Reshaping a nanobody against a LysR-family protein from Acinetobacter bohemicus

We start with a 119-residue nanobody whose three CDR loops and part of its framework rest against a mostly helical surface. That surface belongs to our target, a regulatory helix-turn-helix protein of the LysR family from Acinetobacter bohemicus, of which we may be seeing a single domain.

Here is the target: MQLNALRYFVMVATTGSFAATAKHFQVPPSSVSRFISGLEQEIGQQLFYRNTRSVRLTEIGENTMSKLGMYLILLISLTSRLQVRVLV

And here is the starting binder: EVQLVESGGGLVQPGGSLRLSCAASGRGAIFIHMGWFRQAPGQEREFVALIIMRSGRADYSDSAKGRFTISRDNAKNTVYLQMNSLKPEDTGVYFCAALVFLDDIELYWGQGTQVTVSS

The two are predicted to dock like this:
Amino acid sequence: MQLNALRYFVMVATTGSFAATAKHFQVPPSSVSRFISGLEQEIGQQLFYRNTRSVRLTEIGENTMSKLGMYLILLISLTSRLQVRVLV
Amino acid sequence: EVQLVESGGGLVQPGGSLRLSCAASGRGAIFIHMGWFRQAPGQEREFVALIIMRSGRADYSDSAKGRFTISRDNAKNTVYLQMNSLKPEDTGVYFCAALVFLDDIELYWGQGTQVTVSS
Repeated sequence: MQLNALRYFVMVATTGSFAATAKHFQVPPSSVSRFISGLEQEIGQQLFYRNTRSVRLTEIGENTMSKLGMYLILLISLTSRLQVRVLV
Repeated sequence: EVQLVESGGGLVQPGGSLRLSCAASGRGAIFIHMGWFRQAPGQEREFVALIIMRSGRADYSDSAKGRFTISRDNAKNTVYLQMNSLKPEDTGVYFCAALVFLDDIELYWGQGTQVTVSS
């Protein structure tokens, strides 16, 4: 599991932009798209529609975004007593 | 600095309703998810509802489905929890939570608001 792929996925889904996400993380936009494509290959499912002008989540992408939100909240809550940020 | 301020808790009879609000603030913050967790005395904090701020897609715990509705107002950075058909087992402190992007993804909690369901 590539930790950066999850961070990039969450932020592309939130900002609606590969470029804005790349700017936030100070990486090339091609790195963002490559890591997300790698994640999609690993799970065998597309997370974003191709063939659209705007960035849109698939149904699998929407489900993934929901599950990650819940998972991250629970994970960070378990470590908050140690003043540790979750670096995905 | 990100702040979450809850309101709307109180004492209600079984079968009653309450509406909780959570007003979020933070310069430069991008709010990813917001939601509600609750904690009864002697219990762990448990999930109630979560909403994706951009899409408005919501998820609920099994105990909340059909009775509670989470919604958001992006113009005000506020989320709401409409709680209907309240039961004594819904009693607890309700906390607002937010996943926020600043430098990285971070979690913030509100102070909590008490909900008591009792005859």

Every structure and outcome I describe comes from computed predictions, with no affinity ever measured. Numbering runs sequentially along each chain, rather than following an antibody scheme.

At one end of the interface, the binder's I32 and F101 share a patch made of target V10, M11, H24 and F25, and binder D104 pairs with target R7. At the other, the binder's F37, F47, L50, L99, L107 and W109 cover the hydrophobic stretch from target G69 to I76. CDR2 supplies much of the polar contact, reaching target T14, T15, E59, N63 and S66. Each step makes one or more replacements in the best binder so far, which I call the incumbent.

1. Versus the incumbent, R57I is predicted to bind far worse. The binder's R57, in CDR2, forms a salt bridge with target E59, lies against E62 and hydrogen-bonds to N63. Isoleucine offers neither charge nor a side-chain hydrogen bond, which plausibly explains the loss, though the variant cannot be placed reliably on the target. We keep the starting design.

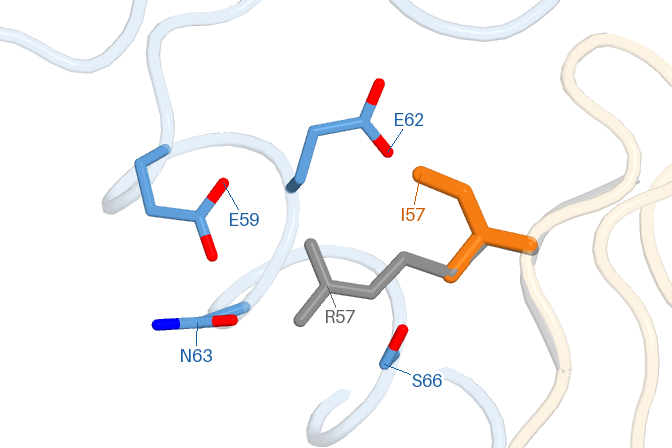
R57I, laid onto the earlier design's pose, with the old side chain gray, the new one orange, and target E59, E62, N63 and S66 blue. Only one of the repeated predictions is pictured each time, with dashes for its possible hydrogen bonds; only those that persist from model to model count as bonds in the text.

2. The computed binding call for E106D+L107I is a large loss. In CDR3, E106 has no stable partner, while L107 rests on target I73 and I76. Both replacements look conservative, yet no trustworthy pose emerges. Branching closer to the backbone might spoil the fit at 107, but I cannot separate the two effects. Neither is kept.

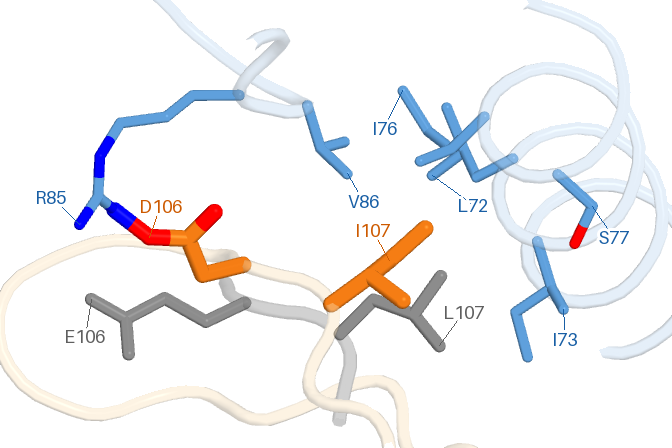
E106D+L107I beside target L72, I73, I76, S77, R85 and V86.

3. With I52R+S55G introduced, predicted affinity rises sharply. In CDR2, I52 touches only target M65. R52 keeps that contact and adds a salt bridge to target E62 and a hydrogen bond to the backbone of A13. Binder S55 only grazes E62, and glycine there has no lasting contact. Elsewhere, binder I30 gains target M11, while binder H33 loses its backbone bond to M65. Arginine's long, charged side chain looks like the explanation, although glycine may help the loop bend. This pair becomes the incumbent.

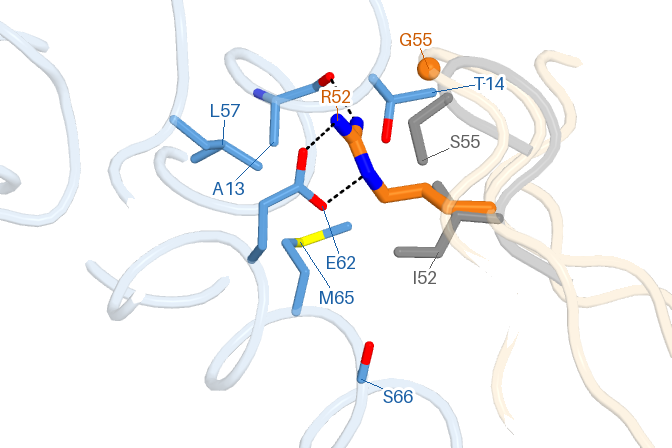
I52R+S55G among target A13, T14, L57, E62, M65 and S66.

4. I'd call H33F neutral for predicted binding. This CDR1 histidine now simply leans on target M65, and phenylalanine does the same while also reaching G69. Apparently either ring serves, and the extra contact brings no clear benefit. The incumbent keeps H33.

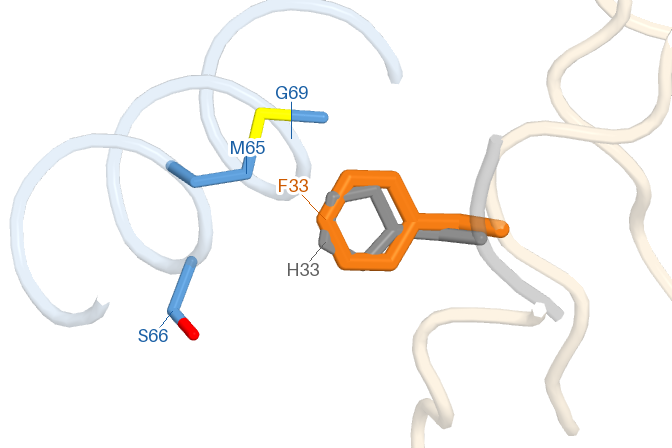
H33F next to target M65, S66 and G69.

5. Next we assess R57K+F101L, and the binder is predicted to fall far short of the incumbent. Beforehand, R57 contacts target E62 and N63, and F101, in CDR3, sits on target V10, M11 and F25. Afterwards the pose is too uncertain to read. Preserving charge at one site and hydrophobicity at the other seems insufficient, though either replacement could be responsible. Both are dropped.

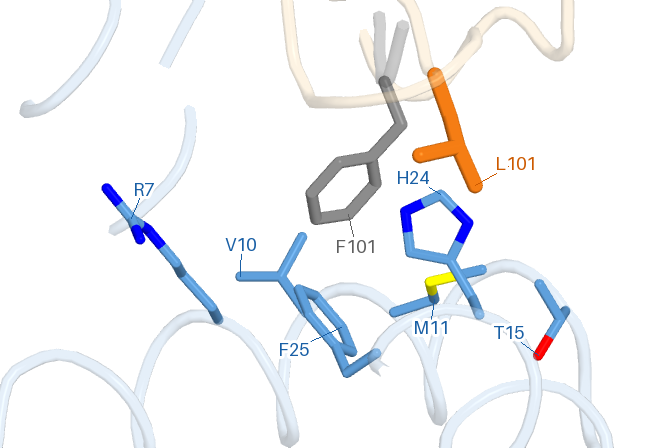
F101L with target R7, V10, M11, T15, H24 and F25.

6. Versus the incumbent, F31Y is predicted to bind better. This CDR1 residue only brushes target T14, whether it is phenylalanine or tyrosine, so the contacts do not explain the improvement. A hydroxyl might suit a partly exposed position, but that is conjecture. Y31 is carried forward.

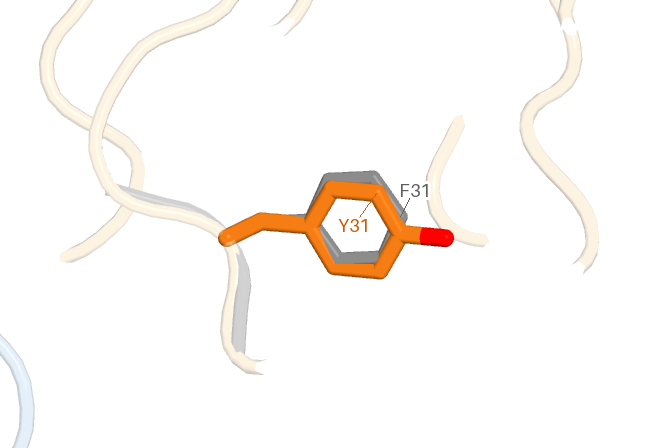
F31Y, with no target residue close enough to be drawn.

7. The computed binding call for L99T+E106F is a large loss. In CDR3, L99 presses against target L72, whereas threonine merely skims G69 and I73. Position 106 touches target R85 before and after, but phenylalanine removes a complementary charge. Poorer hydrophobic filling, poorer electrostatics or both could account for the result. The incumbent stands.

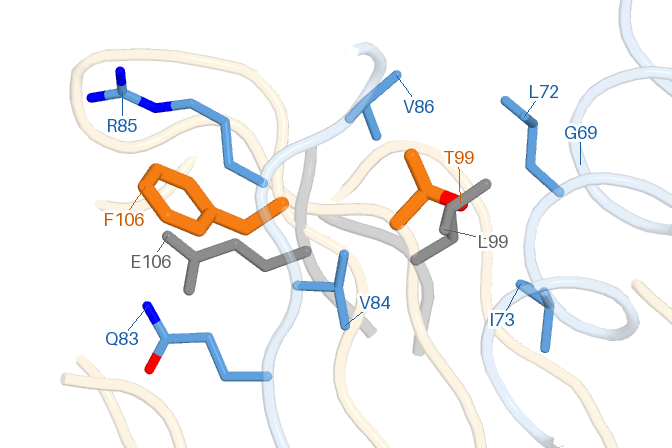
L99T+E106F near target G69, L72, I73 and Q83 through V86.

8. With H33Y+D103Y introduced, predicted affinity falls. Y33 keeps histidine's contact with target M65, bonds to its backbone and reaches G69. In CDR3, however, D103 gives up a salt bridge with target R85, and Y103 finds no regular partner. It is tempting to blame that bridge, but the pair does not isolate it. We keep neither.

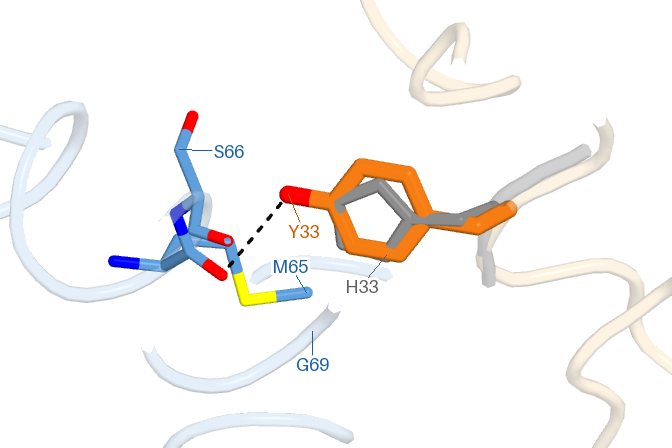
H33Y alongside target M65, S66 and G69.

9. I'd call Y31F+R57S a heavy loser for predicted binding. The first replacement undoes step 6, at a residue hardly touching target T14. The second removes the arginine that hydrogen-bonds to target N63, and the variant has no dependable pose. The reversal probably explains part of the drop, and serine's short reach may explain the rest. The incumbent stays.

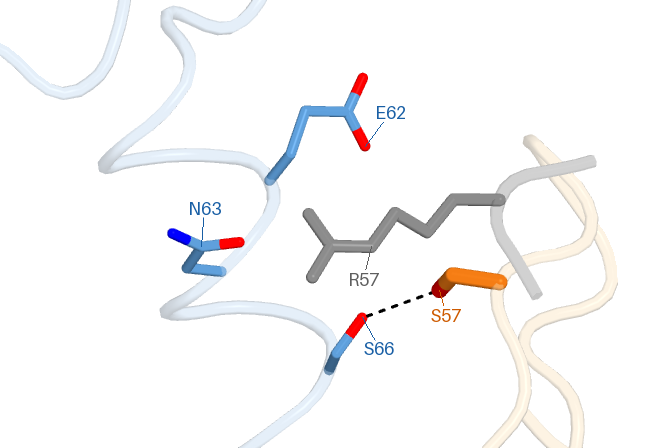
R57S with target E62, N63 and S66.

10. Now we assess H33Y alone, and the binder underperforms the incumbent in the prediction. Where histidine only rests on target M65, tyrosine also covers G69 and hydrogen-bonds to the backbones of M65 and S66. These richer contacts do not explain the loss, a useful warning against judging a design by its added bonds. H33 stays in this step.

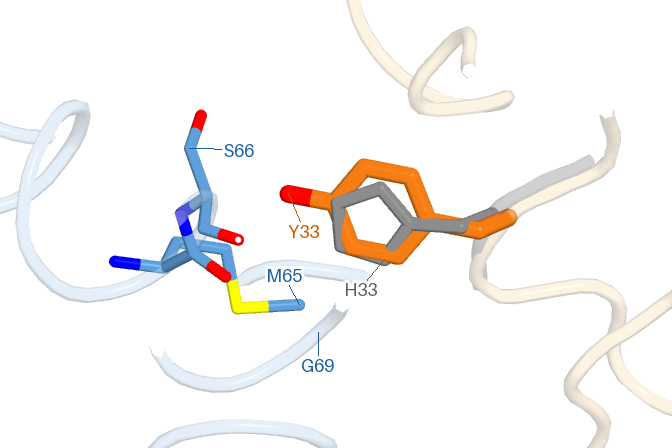
H33Y facing target M65, S66 and G69.

11. Versus the incumbent, F101Y+L107F is predicted to bind far worse. Both CDR3 sites meet hydrophobic surfaces: F101 lies on target V10, M11 and F25, and L107 on target I73 and I76. The added hydroxyl or the bulkier ring may fit poorly, but without a credible pose I cannot say which. The pair is set aside.

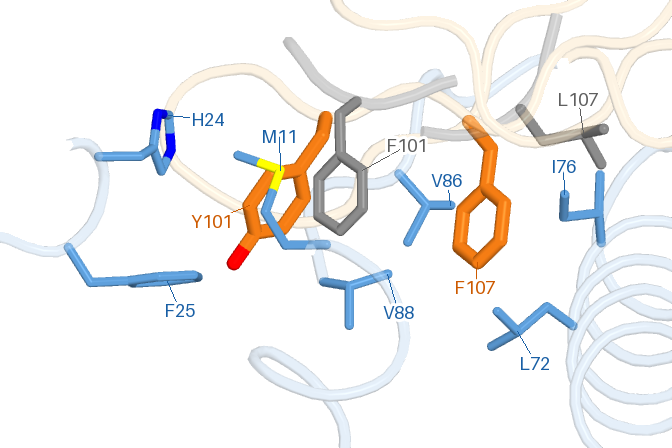
F101Y+L107F amid target M11, H24, F25, L72, I76, V86 and V88.

12. The computed binding call for H33Y+D59Q+D103P is a gain. Y33 again adds target G69 and a bond to the backbone of M65. In CDR2, Q59 rests against target S66, where aspartate made a hydrogen bond. P103 trades the salt bridge with target R85 for a hydrogen bond from its own backbone to target H24, and binder R57 gains a salt bridge with target E62. Since H33Y alone does worse, the benefit seems to need one or both companions, perhaps through proline shaping CDR3 or glutamine removing negative charge near an acidic patch. All three enter the incumbent.

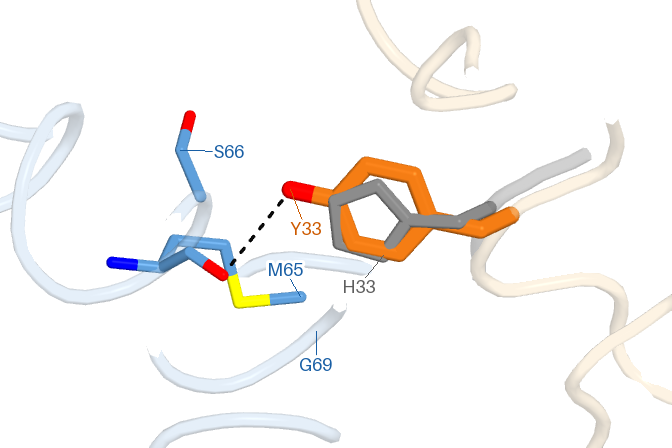
H33Y shown with target M65, S66 and G69.

13. With Y33T+L107N introduced, predicted affinity holds about steady. T33 gives up tyrosine's contacts with target M65 and G69 and scarcely reaches I73. L107 covers target I73, I76 and S77, while asparagine keeps I76 and hydrogen-bonds to the backbones of L72 and I73. Those bonds may offset the lost packing. The incumbent is unchanged.

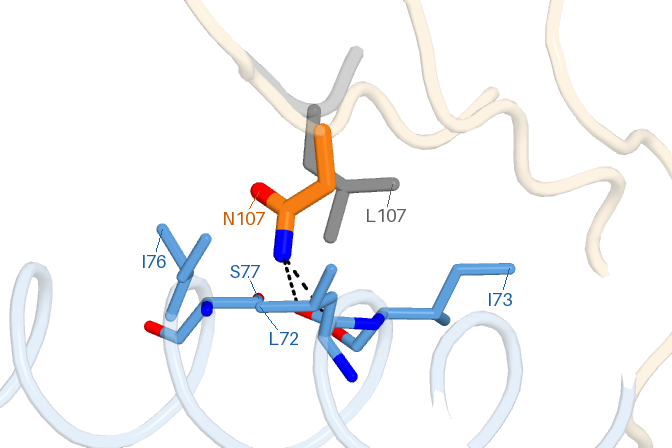
L107N beside target L72, I73, I76 and S77.

14. I'd call R57N+F101G a loser by a wide margin for predicted binding. R57 bridges to target E59 and E62 and bonds to N63, whereas asparagine just grazes E62. Glycine removes the ring that covers target V10, M11 and F25, leaving faint contact with M11 and H24. The whole pose shifts, plausibly because two anchors go at once. Neither replacement survives.

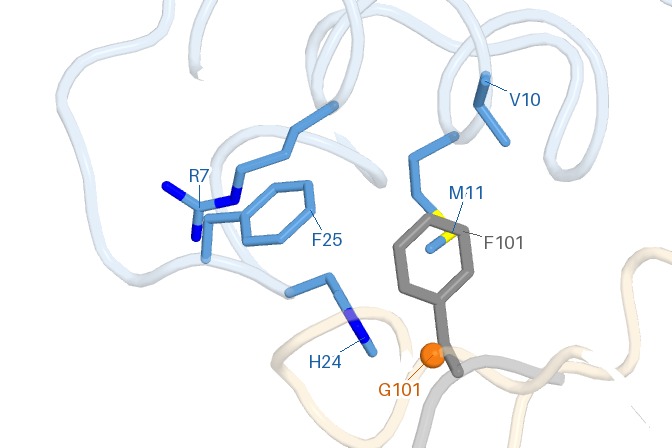
F101G near target R7, V10, M11, H24 and F25.

15. We assess R54N+Q59N+L99N, and the binder is expected to trail the incumbent badly. In CDR2, R54 engages target T14 and T15, and asparagine still finds backbone bonds there, to A13 and T14. N59 largely lets go of target S66, and N99 loses leucine's packing against target L72 and I73. I suspect that hydrophobic loss, as in step 7, but three simultaneous changes leave it open. We retain the incumbent.

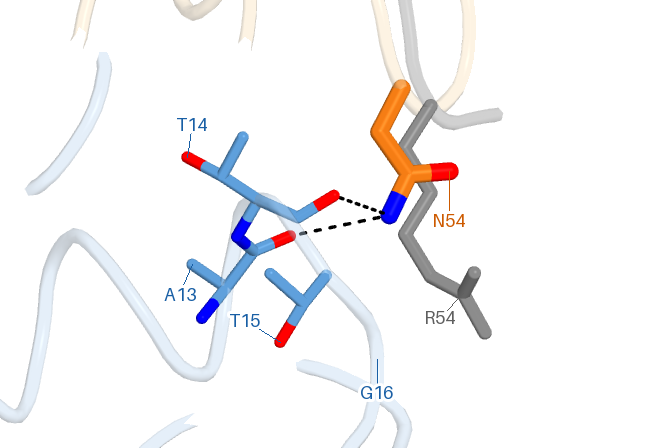
R54N by target A13, T14, T15 and G16.

16. Versus the incumbent, Y33I+L99R is predicted to bind far worse. I33 touches target G69 and I73 but loses tyrosine's hold on M65. R99 still meets target L72, even bonding to its backbone, yet gives up I73. Placing a charge on this greasy surface may cost more than the bond returns, although isoleucine could contribute too. Both are discarded.

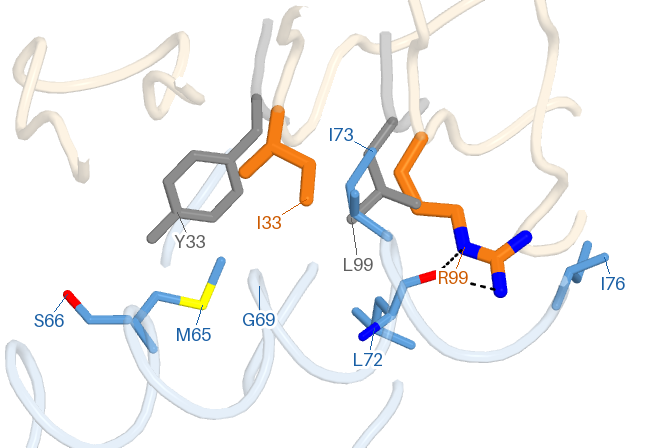
Y33I+L99R along target M65, S66, G69, L72, I73 and I76.

17. The computed binding call for R54A is essentially no change. Arginine lies across target T14 and T15 and bonds to the backbone of T15, while alanine keeps only T14. I infer that this long side chain adds little overall, quite unlike the binder's R57. With no gain, the incumbent keeps R54.

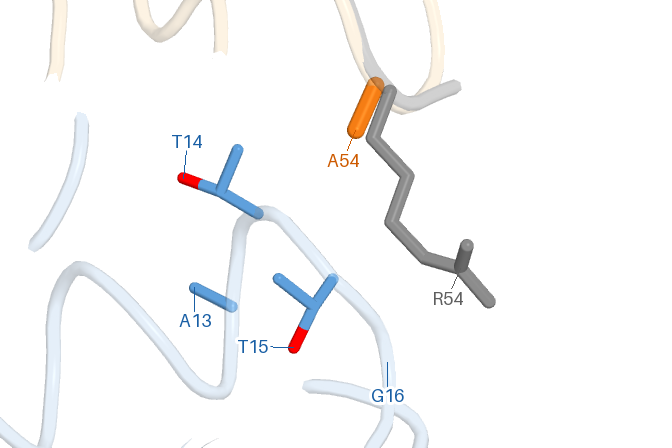
R54A next to target A13, T14, T15 and G16.

18. With L107E introduced, predicted affinity falls. Leucine spans target I73, I76 and S77, and glutamate retains just I76. Asparagine is tolerated here in step 13, alongside Y33T, so polarity alone is an unlikely cause. More probably, glutamate brings an unpaired charge and cannot donate the hydrogen bonds that asparagine does. L107 stays.

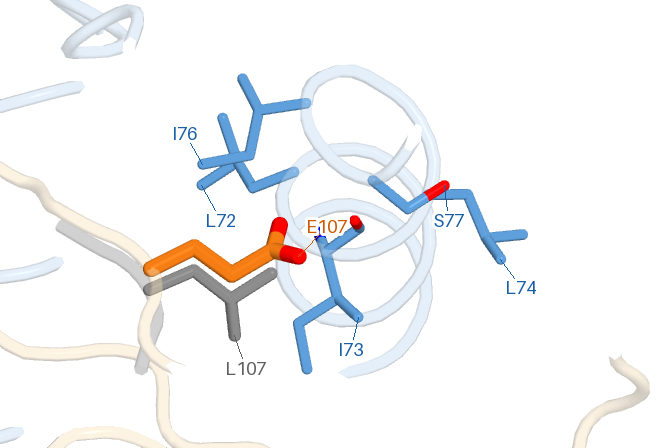
L107E with target L72, I73, L74, I76 and S77.

19. I'd call D104P+L107P a heavy loser for predicted binding. In CDR3, D104 forms a salt bridge with target R7, and proline there makes no persistent contact. P107 still touches target I73, I76 and S77, as leucine does. The missing bridge, or the backbone constraints of two more prolines, could explain the drop. Neither is adopted.

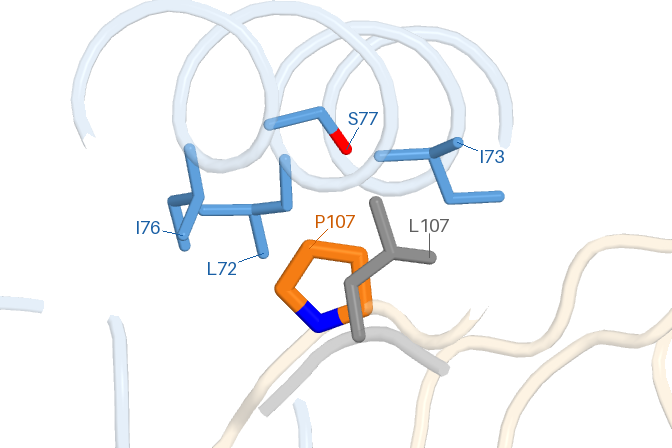
L107P against target L72, I73, I76 and S77.

The best design overall is therefore the one from step 12. It carries F31Y+H33Y+I52R+S55G+D59Q+D103P, its interface is modelled with confidence, and it is predicted to bind far better than our starting point.

Here is its sequence: EVQLVESGGGLVQPGGSLRLSCAASGRGAIYIYMGWFRQAPGQEREFVALIRMRGGRAQYSDSAKGRFTISRDNAKNTVYLQMNSLKPEDTGVYFCAALVFLPDIELYWGQGTQVTVSS

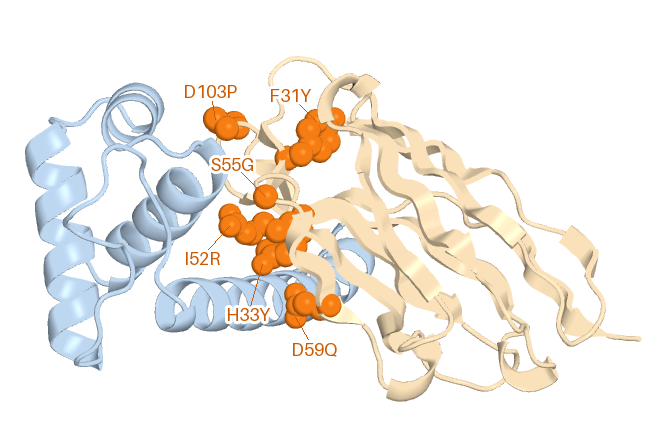
The whole final complex, with the target pale blue, the binder pale orange and the side chains that differ from the start as orange spheres.

So what does this target want? The predictions favor arginines at binder positions 52 and 57, facing the acidic patch of target E59 and E62. The case is strongest for R57, whose replacement is costly alone and in every combination tried, while R52 arrives together with G55.

They also favor hydrophobic cover in two places: binder F101 on target V10, M11 and F25, and binder L99 on target L72 and I73, flanked by the binder's F37, F47, L50 and L107. Every variant that changes binder 99 or 101 fares far worse, though always with other replacements present. The same caution applies to keeping binder D104 opposite target R7.

Elsewhere on the binder, the predictions favor Y31, for reasons the contacts do not reveal, and Y33, Q59 and P103 as a set. Position 54 tolerates alanine, and 33 and 107 together tolerate threonine and asparagine. What they disfavor is shortening R57, putting a negative charge at 107, and combinations that make 99 polar, alter the ring at 101 or place prolines at 104 and 107.